User: The target is protein canopy homolog 2 isoform X4, from Myxocyprinus asiaticus.

Target sequence: MNRTPSCRALVDEMEWAISQIDPKKIIQTGSFRINPDGSQSVREVPFARSEGHLLELMEEVCEKMKDYGERVDPTTNRKTYVRHTSRDGTAMDLSDVAFDSRVNSSLKFACETIVEQHEDEIIEFFAHETDNVKDKLCSKRTADENTLRDHEEGLHQDVD

Starting binder sequence: NPFIEKKERLVARLFVRALERLLEKLERLIEEGGSAEEALDILEEFHFDYQANILPFEDEIDDEEDRLGGGRRRRHHRRRR

In silico complex, binder last:
Amino acid sequence: MNRTPSCRALVDEMEWAISQIDPKKIIQTGSFRINPDGSQSVREVPFARSEGHLLELMEEVCEKMKDYGERVDPTTNRKTYVRHTSRDGTAMDLSDVAFDSRVNSSLKFACETIVEQHEDEIIEFFAHETDNVKDKLCSKRTADENTLRDHEEGLHQDVD
Amino acid sequence: NPFIEKKERLVARLFVRALERLLEKLERLIEEGGSAEEALDILEEFHFDYQANILPFEDEIDDEEDRLGGGRRRRHHRRRR
């Protein structure tokens, strides 16, 4: 399952990039409802979750795989994938992390494949603030591979 | 200008995606034997899709061109169907 870690990193990078956009930046969408009297039900969405912005992110997101290294737990031999730099300035111990351009290239290739195969689904998930995107997009835990961990606080902290 | 070129590609992708949605809805309408009024509703939805989801990025292109001193008039698409 060499694509599961890449898929989880893809979701993390998309969520991070979305969170960096001012949530007050709004775009109106014509949305799909036209009332019988001809009036419009105009829906406002955050710019960060607009189709255009999500497409821009998806074009660039797989380049972020260059920022990942592989950590192998010496006791369990579990592999996790971590960024070289924290997002919040927290000090990181990278002594057990291997940086390998082949790992980065493998993650990037898998990421590009996922984006190409699931473009519309990814846009739908992030446009609608879908819960549990990792589970829905990246397959449930059917393989023996370790869940990708990142150093950012989130839903994964309670999954031990 | 790399910013302008990137936004132009984005606008083209958004337009193609909007056209695909339009064509899918029209195809379903034809299969279901829908009315002309329903077809006009679908076309109006496409018009609003363009205004809401594509035009803001075209405006970013125009703003960047103005910032660089271009000053050119923006091409205006007719949206009648």

Advisor: Every structure and binding effect discussed here is computed, not measured.

User: In the first round, do the binder mutations L14M and R21E cost us anything in binding?

Advisor: Yes, predicted binding falls sharply, and no reliable bound structure emerges. In the starting design, Leu14 rests against the target's Glu51, Gly52 and Leu55, while Arg21 forms a salt bridge with that same Glu51. A glutamate there would plausibly repel its former partner, though methionine may share the blame. The starting design remains our template.

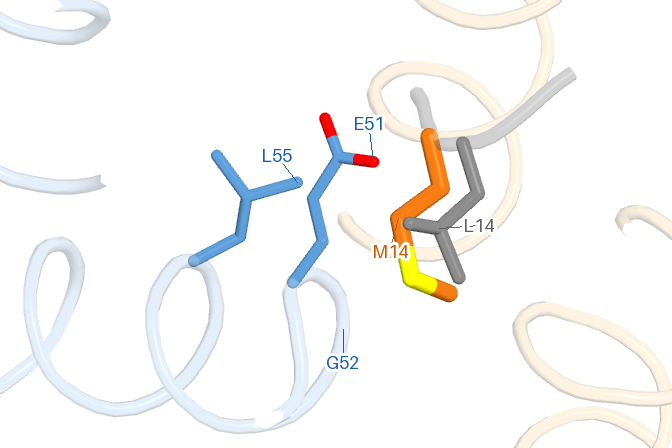
L14M beside target Glu51, Gly52 and Leu55, with the old side chain gray, the new one orange and target residues blue. Throughout, dashed lines are the polar contacts of just the one model drawn; the text counts only contacts that most of the models share.

User: How's binding affected by F48H and P56F?

Advisor: Very positively, by prediction, so this becomes the template. Phe48 touched only the target's Gly30, whereas His48 also hydrogen-bonds to Thr29 and Arg43, suggesting that a polar ring suits this strand surface. Phe56 keeps proline's contact with target Ile27 and adds Phe47. The binder also shifts, bringing its Glu37 and Asp41 to target Arg33, and its Leu43 to target Phe32. Neither mutation can claim the gain alone.

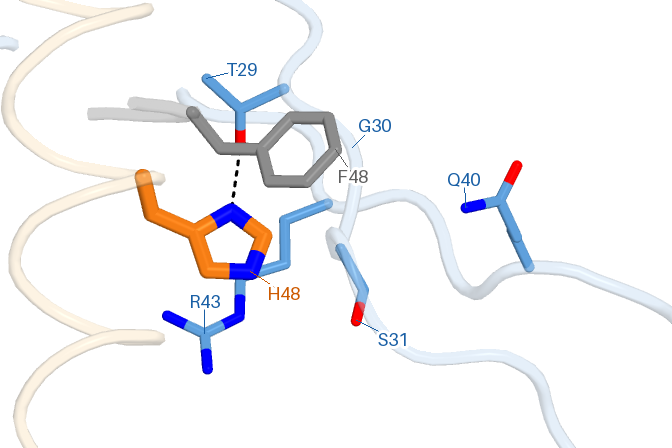
F48H with target Thr29, Gly30, Ser31, Gln40 and Arg43.

User: Following R13S, F56W and E60D, how does the binder compare with the template?

Advisor: It is predicted to bind far worse. Serine gives up Arg13's salt bridges to the target's Glu59 and Glu119, and the shorter Asp60 loses Glu60's bridge to target Lys25. Trp56 still meets target Phe47 but trades Ile27 for Lys25 and the Ile26 backbone. The lost charge pairs probably outweigh the new contacts.

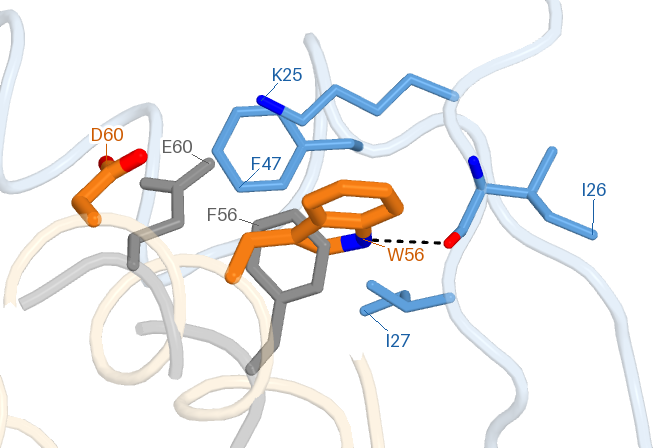
F56W and E60D near target Lys25, Ile26, Ile27 and Phe47, with the old binder laid onto the new pose.

User: Could P2E and R13K cost the binder some of its grip?

Advisor: No, the modelled grip stays about the same, and we keep the template. Position 2 has no lasting contact either way. Lys13 loses the bridge to target Glu59 but keeps the one to Glu119 and leans on Leu55, so a long, positive side chain seems sufficient here.

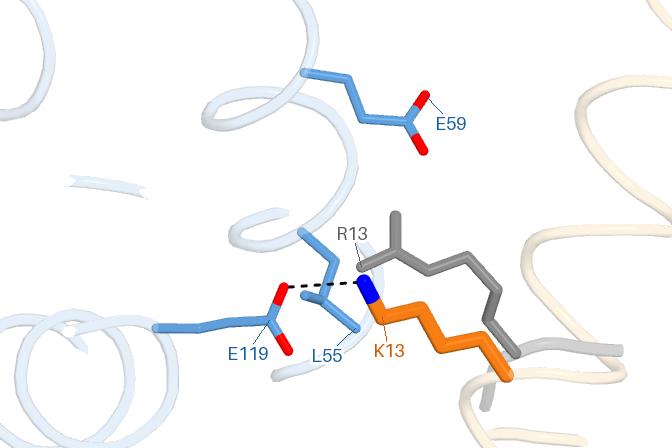
R13K with target Leu55, Glu59 and Glu119.

User: Is binding worse or better with A52P, N53F and F57L?

Advisor: Much worse in the prediction, which finds no dependable placement for the binder. In the template, Ala52 grazes the target's Ile27 and Thr29, Asn53 hydrogen-bonds to its Glu51, and Phe57 lies against its Phe47 and Gly52. Phenylalanine cannot make asparagine's hydrogen bond, and proline may distort the binder's second helix, but the effects can't be separated.

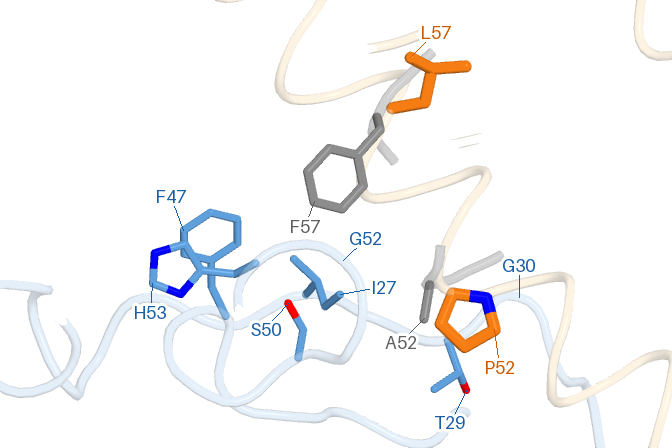
A52P and F57L near target Ile27, Thr29, Phe47 and Gly52.

User: Do E44D, E45N and F57V cost us anything?

Advisor: No, predicted binding improves, and all three enter the template. Asp44 keeps glutamate's hydrogen bonds to the target's Ser31 and Phe32 backbone, and nestles against Arg33 instead of forming a salt bridge. Asn45 replaces a bridge to target Arg43 with a hydrogen bond, while Val57 drops phenylalanine's contacts. The binder's Leu40 now meets target Arg33 too. Shorter side chains may let this helix sit more snugly, though the contacts don't clearly explain the gain.

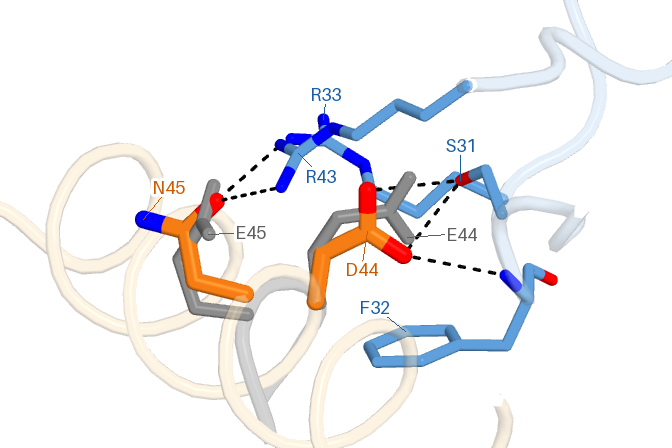
E44D and E45N with target Ser31, Phe32, Arg33 and Arg43.

User: How's binding affected by R17Q and A52V?

Advisor: Negatively, and by a large predicted margin. Arg17 pairs with the target's acidic Glu51, Glu119 and Asp120, whereas neutral glutamine only brushes that area. Val52 reaches target Ile27 and Val45, making more contact than alanine, but that apparently cannot offset the missing charge, and its bulk may be unhelpful too.

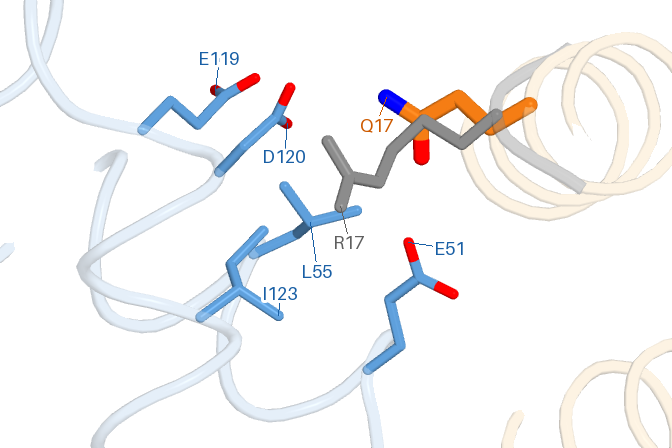
R17Q with target Glu51, Leu55, Glu119, Asp120 and Ile123.

User: Following L14G and H47I, how does binding compare with the template's?

Advisor: It is expected to be far weaker. Glycine removes the side chain that covered the target's Glu51, Gly52 and Leu55, and it tends to destabilize helices. Ile47 loses histidine's contacts with target Ser31 and Phe32. The binder shifts, plausibly because each of its helices has lost a support.

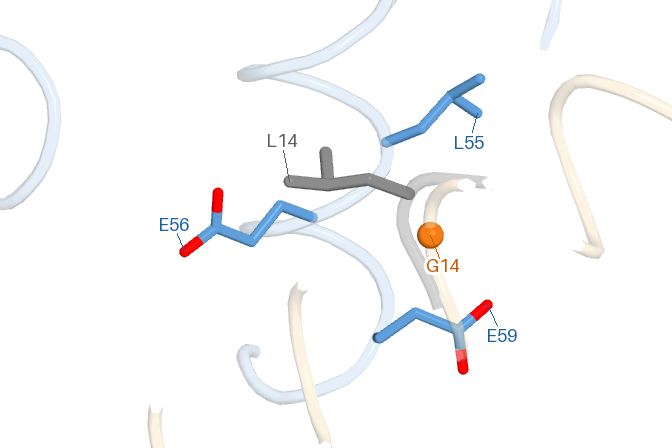
L14G near target Leu55, Glu56 and Glu59, with the old binder laid onto the new pose.

User: Could E37R and L55E cost the binder some grip?

Advisor: Yes, the predicted grip loosens greatly. Glu37 paired with target Arg33, an attraction arginine cannot supply. The binder's Leu55 lay against target Ile27, a greasy partner poorly suited to glutamate. Neither new residue holds a contact, the pose moves, and the binder's Leu40 and Asp41 also let go of Arg33.

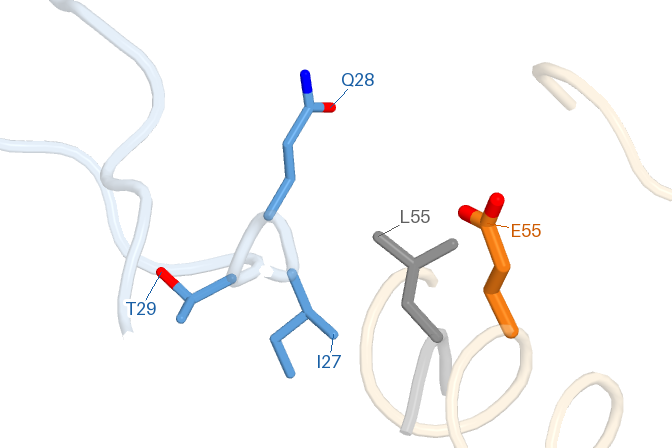
L55E with target Ile27, Gln28 and Thr29.

User: Is binding worse or better with R17W, H48D and A52N?

Advisor: Far worse by computation, with no trustworthy complex. Tryptophan removes Arg17's charge from the target's acidic cluster, aspartate replaces the His48 ring that spans target Thr29 to Ser31 and Arg43, and asparagine enlarges the lightly touching Ala52. Without a pose, any of them could be responsible.

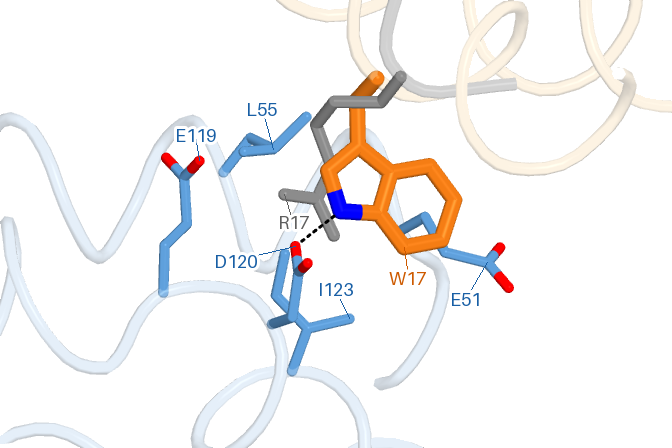
R17W with target Glu51, Leu55, Glu119, Asp120 and Ile123.

User: Do H48T and Q51K cost us anything?

Advisor: Yes, some predicted binding is lost. Thr48 keeps only the contact with target Arg43, giving up histidine's hydrogen bond to Thr29 and its reach across Gly30 and Ser31. Lys51 still touches target Thr29 but lacks glutamine's hydrogen bond to the Gly30 backbone. This strand seems to reward well-placed polar partners.

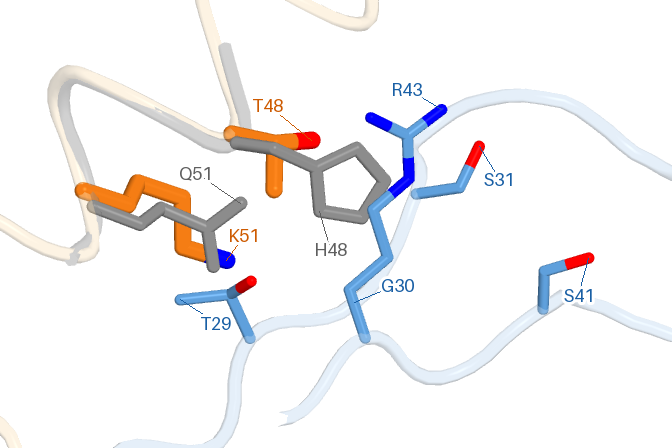
H48T and Q51K with target Thr29, Gly30, Ser31, Ser41 and Arg43.

User: How's binding affected by R13K and F56M?

Advisor: It isn't, really, according to the prediction, so the template stands. Lys13 again keeps the bridge to target Glu119 and loses Glu59. Met56 preserves phenylalanine's contacts with target Phe47, Gly52 and His53, exchanging Glu56 for Ile27. A flexible hydrophobic chain can apparently stand in for the ring.

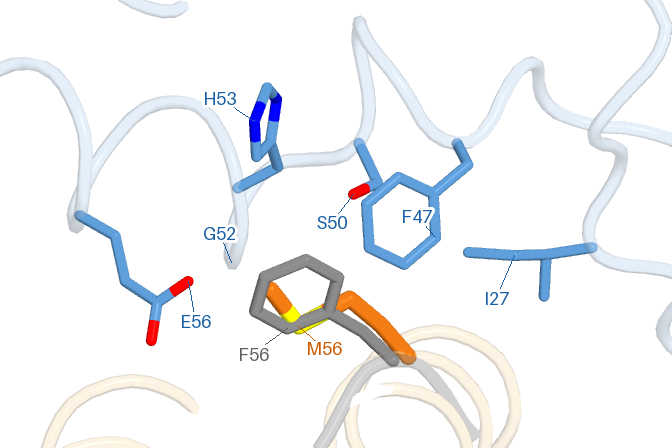
F56M with target Ile27, Phe47, Gly52, His53 and Glu56.

User: Following L55M and F56L, how does the binder compare with the template?

Advisor: It binds far worse in the model. Met55 loses leucine's hold on target Ile27. Leu56 touches target Ile27 and Phe47 but not Gly52, His53 or Glu56, and the binder's Asp59 loses its bridge to target Lys25. Being hydrophobic seems insufficient here; shape and reach probably matter too.

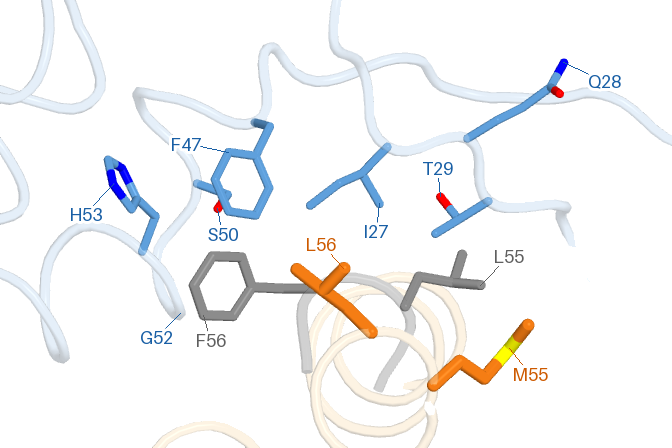
F56L and L55M near target Ile27, Phe47, Gly52 and His53.

User: Could K6R and N45E cost the binder some grip?

Advisor: No, the predicted grip stays much as before, and the template is unchanged. Arg6 drops lysine's salt bridge to target Glu60, and Glu45 only skims target Arg43, where asparagine made a hydrogen bond. Both contacts look dispensable, although a new hydrogen bond from the binder's His47 to the target's Gly30 backbone may compensate.

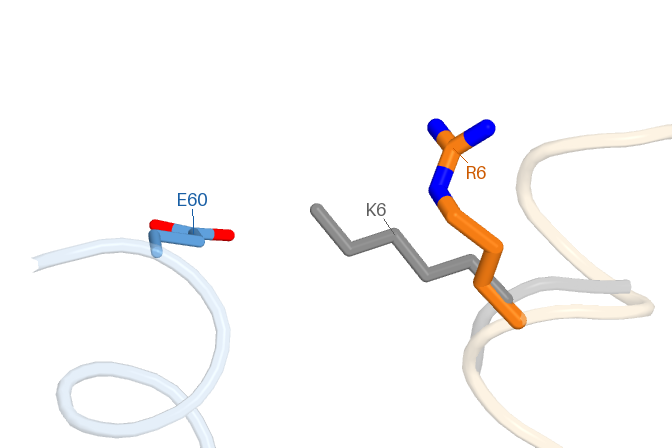
K6R with target Glu60.

User: Is binding worse or better with D44E and H48F?

Advisor: Worse, by prediction. These reversions restore two starting residues. Glu44 loses aspartate's hydrogen bonds to target Ser31 and the Phe32 backbone, while Phe48 still covers the strands but cannot hydrogen-bond to target Thr29. The binder's Glu37, Leu40 and Leu43 also lose contacts with the target's loop, suggesting that the pair helps seat this helix.

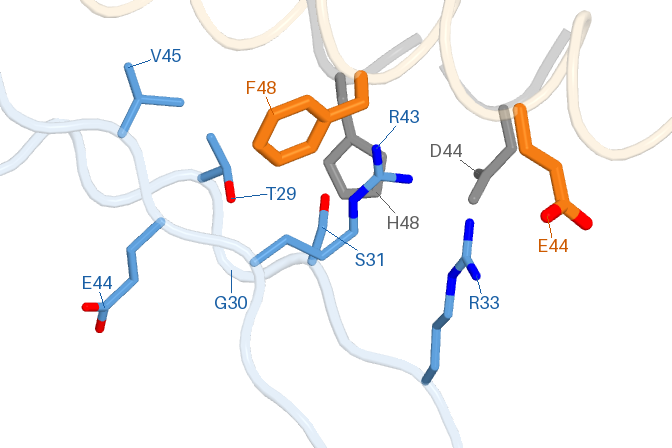
H48F and D44E near target Thr29, Ser31, Arg33 and Arg43.

User: Do L43T and D44E cost us anything?

Advisor: Yes, a great deal of predicted binding. The smaller, more polar Thr43 no longer reaches target Phe32, and Glu44 keeps none of aspartate's contacts with target Ser31, Phe32 and Arg33. Glutamate did engage this loop in an earlier template, so its fit probably depends on its neighbors.

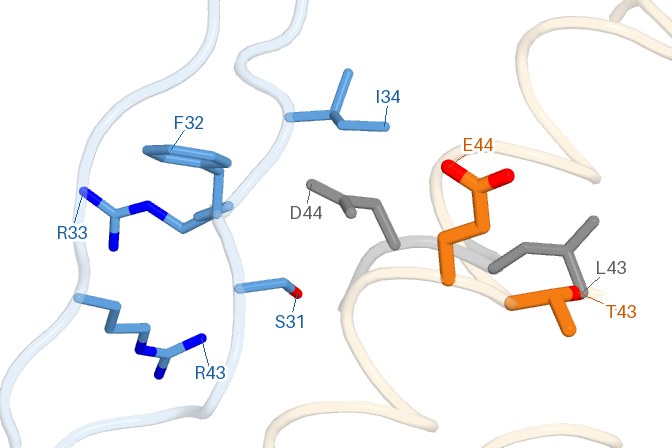
D44E and L43T near target Ser31, Phe32, Arg33 and Arg43.

User: How's binding affected by R21Q, L43N and E60A?

Advisor: Very negatively, in the prediction. Gln21 merely grazes target Glu51, where arginine formed a salt bridge. Asn43 loses target Phe32, and the binder's Asp44 comes away from target Ser31. Ala60 removes a negative charge near target Glu56, which might help alone, but any relief appears to be outweighed.

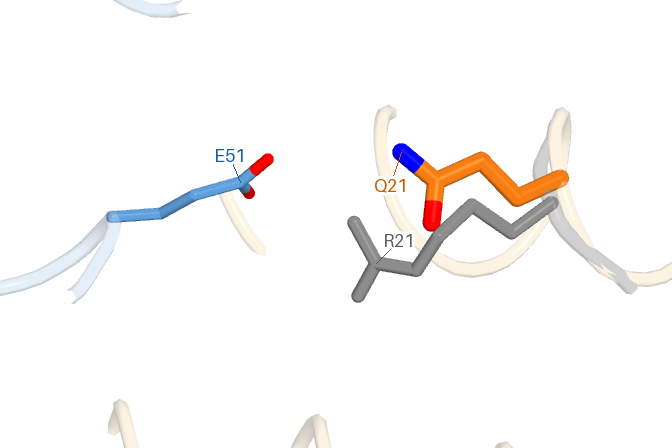
R21Q with target Glu51, with the old binder laid onto the new pose.

User: Which design comes out best overall?

Advisor: The template from round six, carrying E44D, E45N, F48H, P56F and F57V. It is predicted to bind far better than the starting design, with a confidently modelled interface.

Final binder sequence: NPFIEKKERLVARLFVRALERLLEKLERLIEEGGSAEEALDILDNFHHDYQANILFVEDEIDDEEDRLGGGRRRRHHRRRR

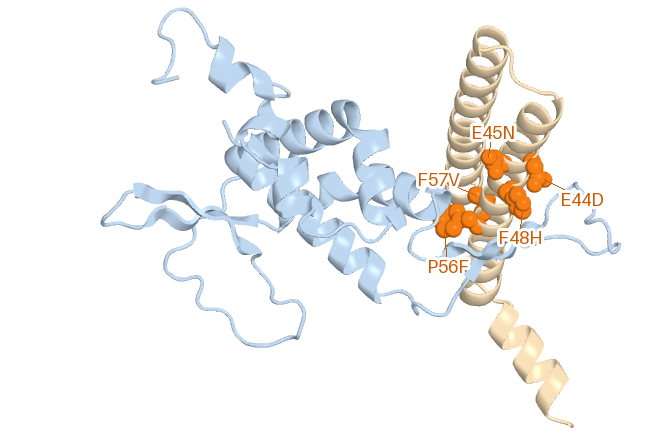
The final complex, with the target pale blue, the binder pale orange and side chains that differ from the start as orange spheres.

User: What does this target want from a binder?

Advisor: The predictions favor two complementary helices, though grouped mutations leave individual contributions uncertain. On the binder's first helix, they favor Arg17, Arg21 and either arginine or lysine at 13, facing the acidic patch around the target's Glu51, Glu119 and Asp120. Leu14 supplies hydrophobic contact with target Gly52 and Leu55.

On the second helix, they favor Glu37, Leu43 and Asp44 against the target's Ser31 to Arg33 loop, with His48 and Gln51 hydrogen-bonding to the strand at Thr29 and Gly30. The binder's Leu55 covers target Ile27, and phenylalanine or methionine at 56 covers target Phe47. Binder positions 2, 6 and 45 appear more forgiving.

The predictions argue against neutralizing or reversing the charges at binder positions 13, 17, 21 and 37, shrinking or adding polarity to the leucines at 14, 43 and 55, and giving up the hydrogen bonds at 44 and 48. Every design that replaces Ala52 also fares badly, though always alongside other mutations.